Mutating a minibinder against GTP cyclohydrolase 1

The target was GTP cyclohydrolase 1, the enzyme that converts GTP to dihydroneopterin triphosphate. Its site was a largely hydrophobic surface of helices and strands, bordered by charged residues and loops.

Target sequence: MQESFENSVKNMLTIIGEDPNREGLIKTPERVYKAFKFLTSGYEQDPKEVLGDALFTSSNNEMVLMRNIEFYSLCEHHLLPIIGRVHVAYIPNGKVVGLSKIPRMVNIYARRLQIQEQMTEQIAKALEDVIAPKGVGVVVEARHMCVEMRGVEKINSTTTTSALRGCFIKNADTRREFFSLINSPRETHF

Starting binder sequence: GDFDFDFGDDDDDPEAQRAFKNMMDIFQRFAERRADDDDDDDDQKEALAAAMRMAFMGFALIYGPKNFKKYLDQFLKFMDSLS

Computed backbone of the complex, before any changes:
């Protein structure tokens, strides 16, 4: 499988008029294989296993928020990167999840061929299904390389998508708190 | 983050030049944030590097071999600077 993929990369280099055996390119097929394999590694992972191992009973009824979770994904239309940040929140209903598992769960979906809107919904659904919270809020802010590579002067916008569930839909105060917290200035010294 | 890309003077393909600049500006910002962050997560370092390689491969396929040759050394030097 790796050898077949690397031969395909060598063929792509030849097609664009390069010599895949020259010194600067001799390792490129292997590097591209490893990069692609890494960025598609989420297909083999299950959010129930990642989150479920770290569920704890808790009486906490206030919002749990983790913001600025960096992610790196591939657009399914062009196989070009989608790069950005995910903000995740939920309000517990008897259970909380270990904080280190939230970025791991985000990466399950990020490390696939993706559509940003779909990734946003998948993250929200995974949290809802495993934690059974009162509600979930997910916001994704990203840059798309297929847009950035258009070569026009005015490409400088972030694409934002959101997915809200439960009390994040039904309670305007909860929704306002969520968006207020994700837009708060970041503390960079602790 | 003190890596300085040489985009040169306006050349034969200003669209490719702008595309490379846009791409690398984004990667440089993410790399600088990782340098400022206490988080020493090798997983995210690998993800950034993987995204950069996929993006530059895409650049090469879109803009062709002349542009690929023009920017390859700068791309590779930037990748090495992140190690």
């Amino acid at each position: 499988m790796q050898e077949s993929f690397e031969n395909s990369v060598k063929n792509m280099l030849t097609i664009i008029g390069e010599d895949p055996n020259r010194e600067g390119l001799i390792k490129t097929p292997e590097r591209v294989y490893k990069a692609f394999k890494f960025l598609t590694s989420g297909y083999e992972q299950d959010p129930k296993e990642v989150l479920g191992d770290a569920l704890f009973t808790s009486s906490n009824n206030e919002m749990v928020l983790m913001r600025n979770i960096e992610f790196y994904s591939l657009c399914e239309h062009h196989l070009l990167p989608i790069i950005g940040r995910v903000h995740v929140a939920y309000i517990p209903n008897g259970k909380v999840v270990g904080l280190s598992k939230i970025p791991r769960m985000v990466n399950i979906y990020a490390r696939r061929l993706q559509i940003q809107e779909q990734m946003t919904e998948q993250i929200a659904k995974a949290l809802e299904d495993v934690i059974a919270p009162k509600g979930v809020g997910v916001v994704v802010e990203a840059r798309h390389m297929c847009v950035e590579m258009r070569g026009v002067e005015k490409i400088n916008s972030t694409t934002t998508t959101s997915a809200l569930r439960g009390c994040f839909i039904k309670n305007a105060d909860t929704r306002r708190e969520f968006f207020s917290l994700i837009n708060s200035p970041r503390e960079t010294h602790f | 983050g003190d890596f300085d890309f040489d985009f040169g003077d306006d050349d034969d393909d200003p669209e490719a030049q702008r595309a490379f600049k846009n791409m690398m500006d984004i990667f440089q910002r993410f790399a600088e944030r990782r340098a400022d962050d206490d988080d020493d997560d090798d997983d995210q370092k690998e993800a950034l590097a993987a995204a950069m390689r996929m993006a530059f491969m895409g650049f090469a396929l879109i803009y062709g071999p002349k542009n690929f040759k023009k920017y390859l050394d700068q791309f590779l030097k930037f990748m090495d600077s992140l190690s």

The binder had 83 residues. Its first helix lay across target I83, M145 and M149, its second ran past target F38, Y72 and P81, and its third reached target I16, E18 and L25. Nothing was tested at the bench, so all structures and effects on binding are computed predictions.

Round 1 tried A19->Q + R33->L + P65->K, and predicted binding trailed that of the starting design. Binder Q19 still lay against target M149, and binder K65 against target I16. Leucine at 33 removed a positive charge near target R85 and R186 but hardly reached the surface, while binder F27 lost target M145. No single cause stood out, and the starting sequence remained the working design.

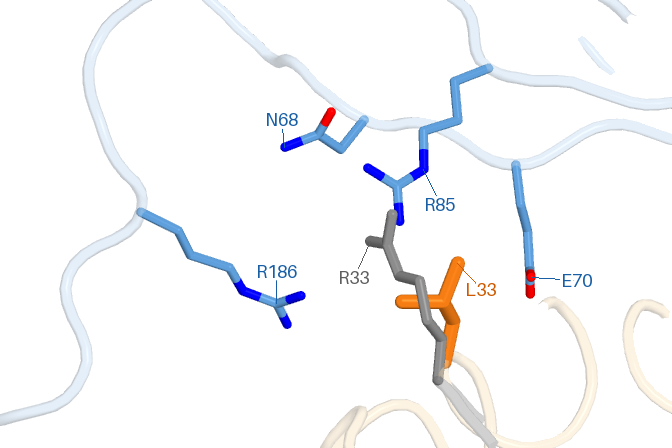
Binder R33->L near target E70, R85 and R186, with the old side chain in gray, the new one in orange and target residues in blue. The close-ups each come from a single predicted structure, whose polar contacts are dashed; the discussion ignores those that don't recur across predictions.

When R29->P + R33->M + D37->L was introduced in round 2, the modelled complex was weaker. Binder M33 settled against target E70, Y72 and G84, but the salt bridge from binder D37 to target R186 was gone, and binder A19 and M23 lost target M149. Proline lacks the backbone NH that a helix uses for hydrogen bonding, so it may have distorted the first helix. The set was dropped.

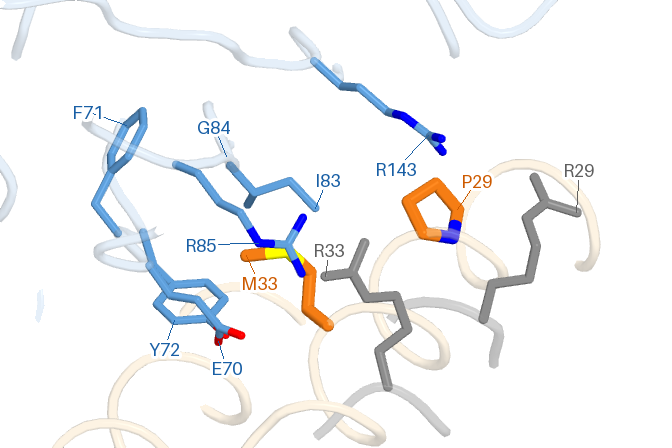
Binder R33->M and R29->P near target E70, Y72 and R143, with the old binder laid onto the new pose.

For E46->P + A51->D + M54->V in round 3, the predicted binding outlook was strongly negative. The variant could not be placed reliably, leaving only the old contacts to reason from. Binder A51 had faced target Y72 and P81, an unwelcoming spot for a charge, and binder M54 had reached target A35, F36 and L74, perhaps too far for valine. Proline may also have strained the second helix. None was kept.

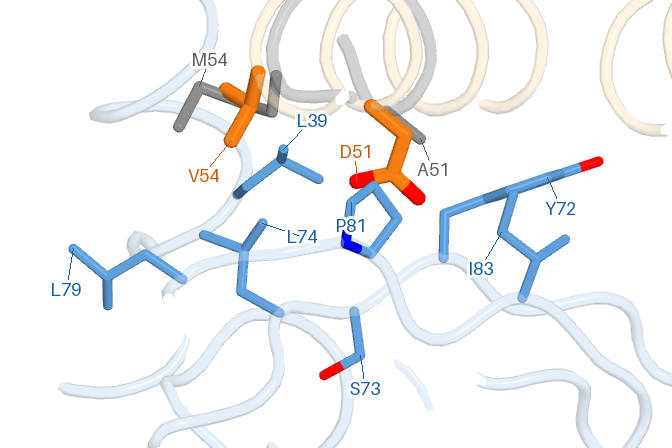
Binder M54->V and A51->D with target Y72, L74 and P81.

With D43->N + A47->T + K69->R in place for round 4, the binder plausibly bound much worse, as modelled, and the set was discarded. Binder R69 made a salt bridge to target E18, and binder T47 a hydrogen bond to target R111. However, neutral N43 gave up the binder's salt bridge to R111, and binder Q44 lost its hydrogen bonds to target R111 and the E70 backbone. Breaking this polar network may have outweighed the gains.

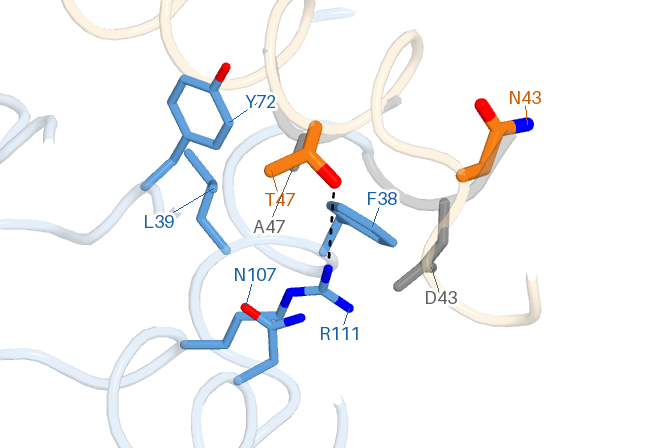
Binder A47->T and D43->N beside target F38, Y72 and R111.

In round 5, predicted binding by the F27->Y + D43->I + K69->Q variant fell below that of the working design, which stood. Binder Y27 kept target I83 and M145, and binder Q69 hydrogen-bonded to target E18. Isoleucine at 43 exchanged the salt bridge with target R111 for contact with target F38, again suggesting that the acid mattered.

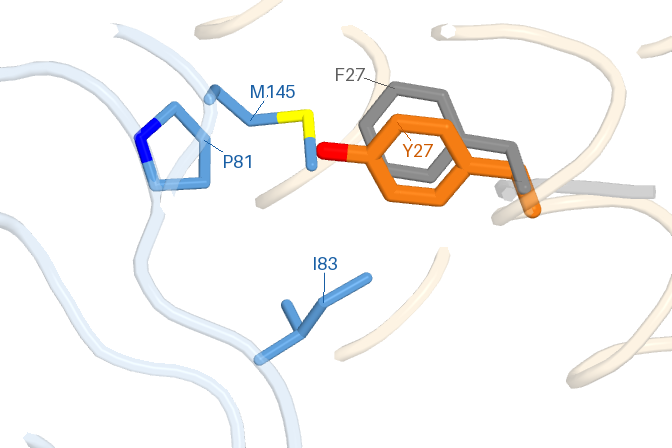
Binder F27->Y with target P81, I83 and M145.

When round 6 introduced M57->F + P65->A + K69->R, the complex was predicted to be tighter. On the second helix, binder M57 had only grazed target V9, M12 and L13, whereas the phenyl ring rested against these and V32, apparently filling a hydrophobic patch. On the third helix, A65 lay against target G17 and E18, and R69 paired with E18 despite the nearby positive charge of target R22. The credit could not be divided, and all three mutations entered the working design.

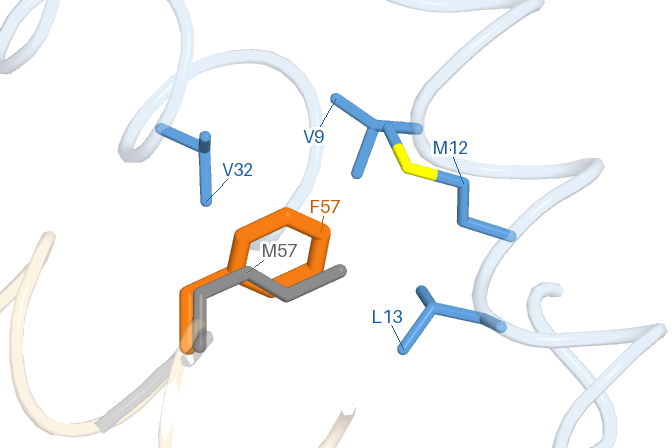
Binder M57->F among target V9, M12, L13 and V32.

The computed outlook for I26->V + D39->Y + M54->I, in round 7, was neutral. Binder V26 retained target R143, M145 and E148, and binder I54 retained target A35, F36, L74 and P81, so these hydrophobic replacements seemed adequate. Position 39, in a binder loop, had no lasting contact before or after. The working design was unchanged.

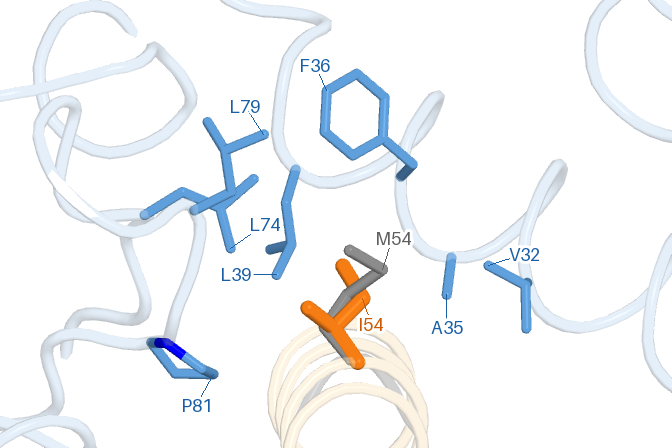
Binder M54->I with target A35, F36, L74 and P81.

With E46->W + A50->F + A51->I in round 8, the binder was expected to bind far worse, and no dependable bound arrangement emerged. Binder A50 had sat against target A35, F38 and L39, and binder A51 against target Y72 and P81. These alanines probably let the second helix approach closely, where bulkier groups would hold it away. The mutations were set aside.

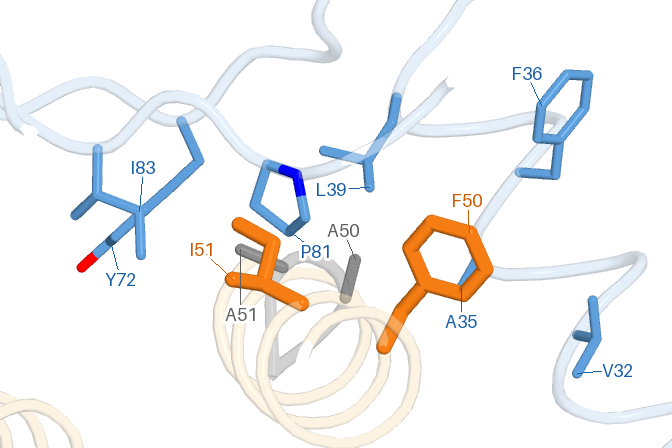
Binder A50->F and A51->I with target A35, L39, Y72 and P81.

In round 9, predicted binding by the E46->A + F57->H + G64->I variant lagged far behind the working design, and its position on the target was uncertain. Histidine at 57 may have been too polar for target V9, M12, L13 and V32. Alanine shortened the side chain that had met target F38, and isoleucine replaced a loop glycine that may have eased the turn into the third helix. Nothing was carried forward.

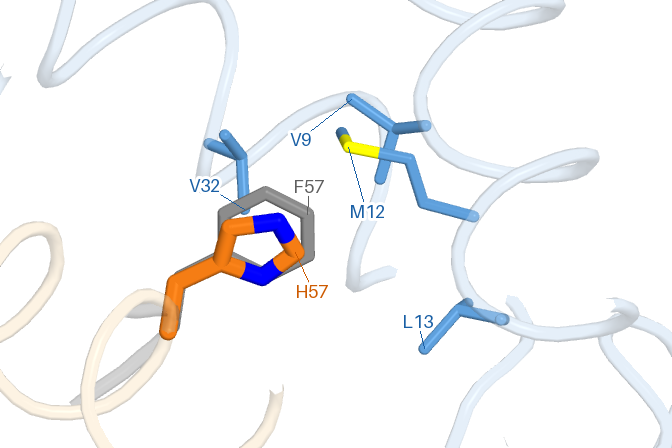
Binder F57->H with target V9, M12, L13 and V32.

When E46->K + A50->L + L72->I went in for round 10, the modelled complex was weaker, and the set was dropped. Binder K46 still touched target F38, while binder L50 kept target A35 and F38 but lost L39. Binder I72 gave up a faint contact with target R22 and L25. Crowding at position 50 was possible, though these small shifts did not clearly explain the result.

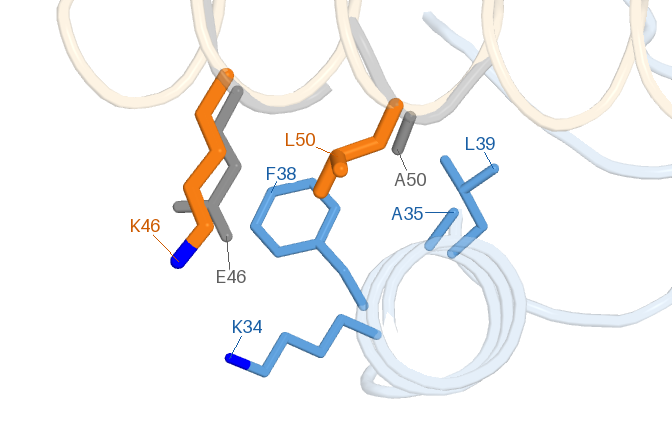
Binder A50->L and E46->K near target A35, F38 and L39.

Round 11 brought D38->G + I62->M + L72->E, and the predicted binding outlook was positive. Where binder L72 had only brushed the target, glutamate formed a salt bridge with target R22, perhaps also offsetting the repulsion between that arginine and binder R69. Binder M62 made fuller contact with target M149 than isoleucine had, while loop position 38 stayed clear of the target. No mutation was tested alone, and all three joined the working design.

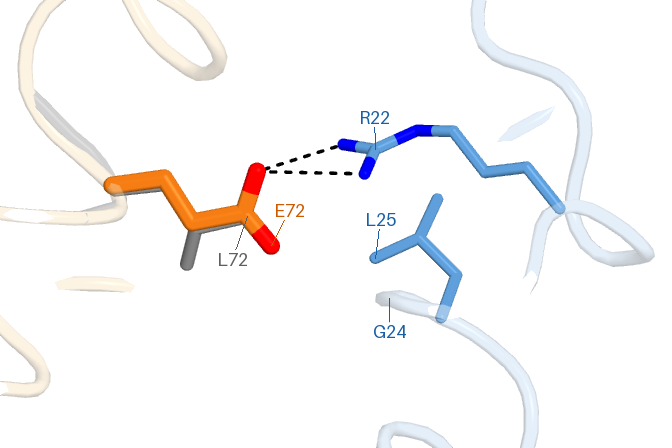
Binder L72->E beside target R22, G24 and L25.

With F27->H + R29->I + Y63->W in place for round 12, the binder plausibly bound about the same, by prediction. Binder H27 kept target I83 but lost M145, and I29 removed a binder charge that had faced target R143. Binder W63 preserved the hydrogen bond to the target M149 backbone and added contact with R150. Gains and losses may have cancelled, and the working design stood.

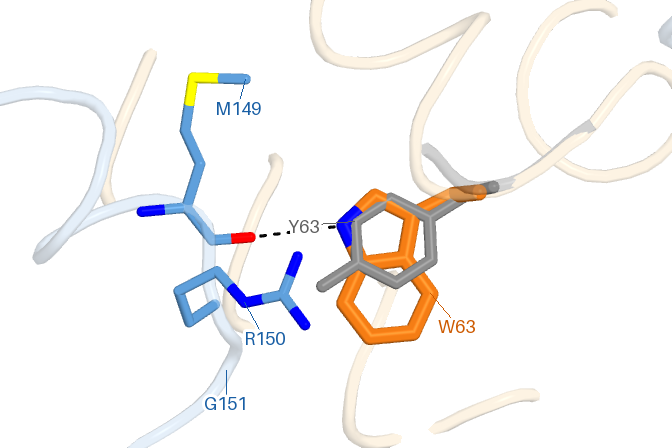
Binder Y63->W with target M149, R150 and G151.

In round 13, computed binding by the I26->V + L48->A + F57->L variant resembled that of the working design, so it was not adopted. Binder V26 again kept its partners, and binder A48 still reached target Y72. Binder L57 touched only target V32, losing V9, M12 and L13. This suggested that a smaller hydrophobe could serve there, and cautioned against crediting round 6 to the ring alone.

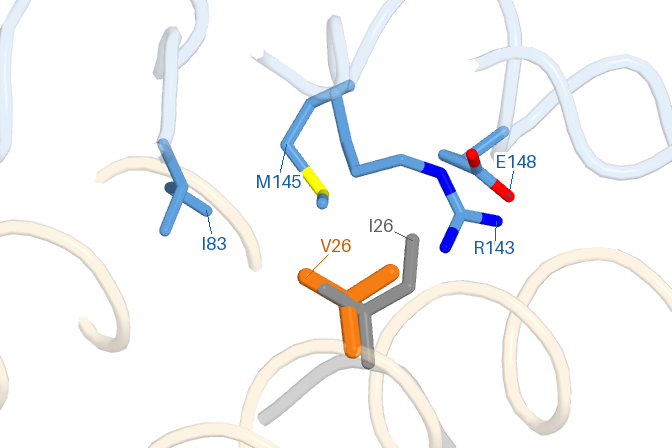
Binder I26->V near target R143, M145 and E148.

When A19->I + D43->Q + E72->K was introduced in round 14, the complex was predicted to be weaker. Binder I19 stayed on target M149, but Q43 offered target R111 only a hydrogen bond in place of a salt bridge. Binder K72 lost the pairing with target R22, meeting target L25 and the G24 backbone instead. Removing acids that faced arginines was the likely cost, and the set was discarded.

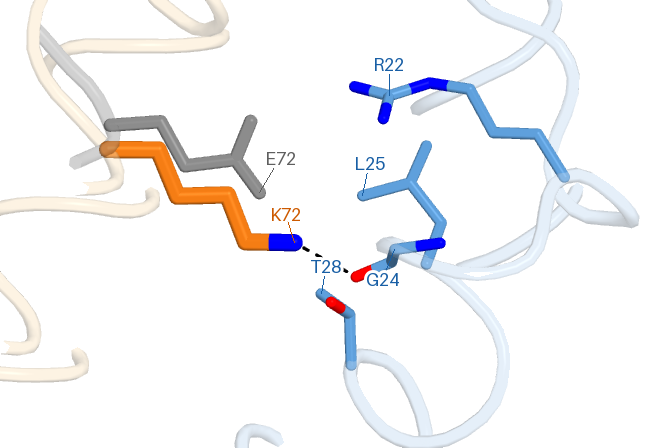
Binder E72->K with target R22, G24 and L25.

For A51->K + A60->M + L61->F in round 15, the modelled outlook was sharply negative, with no trustworthy placement of the binder. Lysine put length and charge where binder A51 had fitted against target Y72 and P81, a likely source of trouble. The larger groups at 60 and 61, positions that had faced target I16 and M12 respectively, could also have contributed. None was retained.

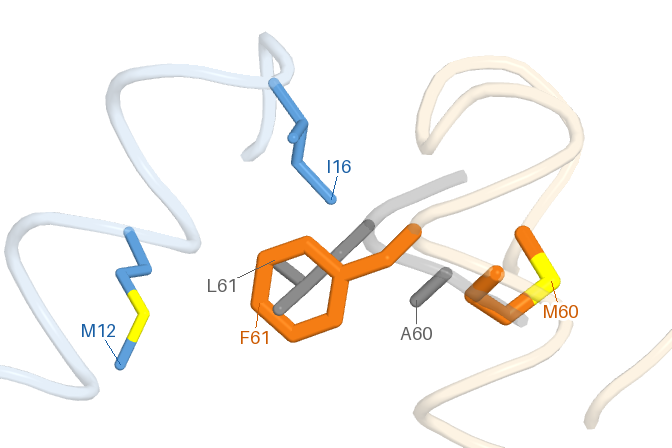
Binder L61->F and A60->M near target M12 and I16, with the variant laid onto the earlier design's pose.

With I26->F + A50->M + G64->L in round 16, the binder was expected to bind much worse, and the working design stayed. Binder F26 added target I83, M50 kept alanine's partners, and L64 reached target I16. Yet binder R18 lost its hold on target G151, and binder F30 lost target G84. The added bulk may have shifted the first helix, or losing glycine may have strained the loop.

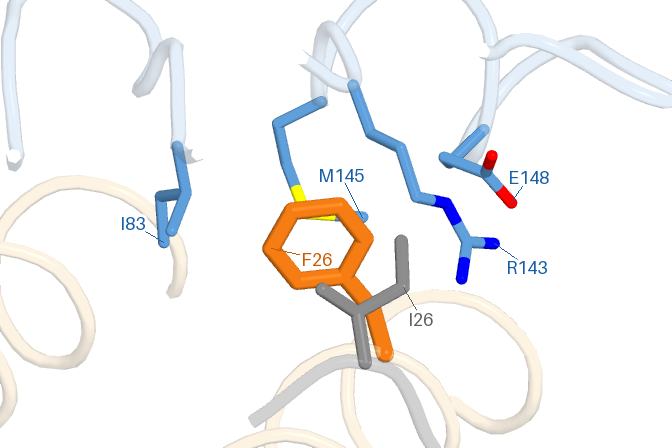
Binder I26->F among target I83, R143, M145 and E148.

In round 17, predicted binding by the E15->D + R53->M + F68->M variant was close to that of the working design. Binder M53 removed a positive charge beside target R31 and added contact with V32. The shorter binder D15 scarcely reached target G151, and binder M68 exchanged target E18 for L13 while keeping L25. With no net gain, the set was left out.

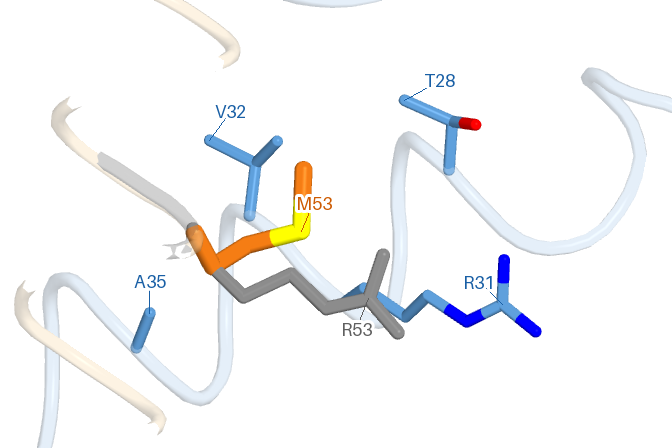
Binder R53->M beside target R31, V32 and A35.

The best design overall was the one from round 11. It carried D38->G + M57->F + I62->M + P65->A + K69->R + L72->E, had a confidently modelled interface, and was predicted to bind better than the start.

Final binder sequence: GDFDFDFGDDDDDPEAQRAFKNMMDIFQRFAERRADDGDDDDDQKEALAAAMRMAFFGFALMYGAKNFRKYEDQFLKFMDSLS

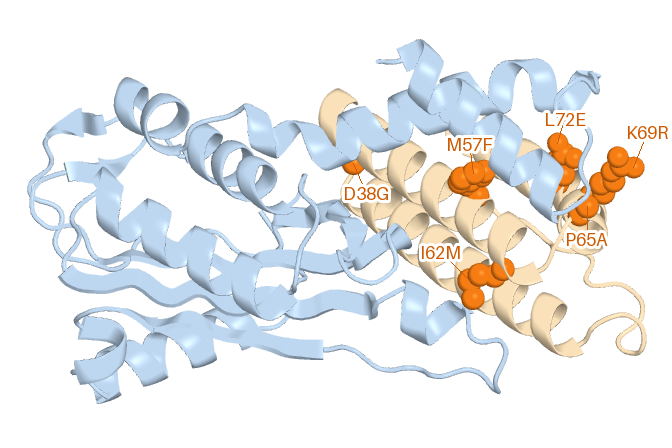
The whole final complex, with the target in pale blue, the binder in pale orange and side chains that differ from the start as orange spheres.

Since mutations always came in groups, the preferences at each position are inferences. The predictions favored a hydrophobic core, with binder M23, I26, F27 and F30 over the surface around target I83 and M145, binder M54 against target F36 and L74, binder F57 toward target M12 and V32, and binder M62 on target M149. Valine at 26, isoleucine at 54 and leucine at 57 appeared tolerable. Around the edge they favored complementary charges, pairing binder D37, D43, R69 and E72 with target R186, R111, E18 and R22 respectively.

The predictions also favored keeping binder A50, A51 and G64 small, since every variant that enlarged one of them fared worse, as did every variant that replaced binder E46. They argued against prolines within the first two helices, charges on the hydrophobic face, and trading a salt bridge at the edge for a neutral contact.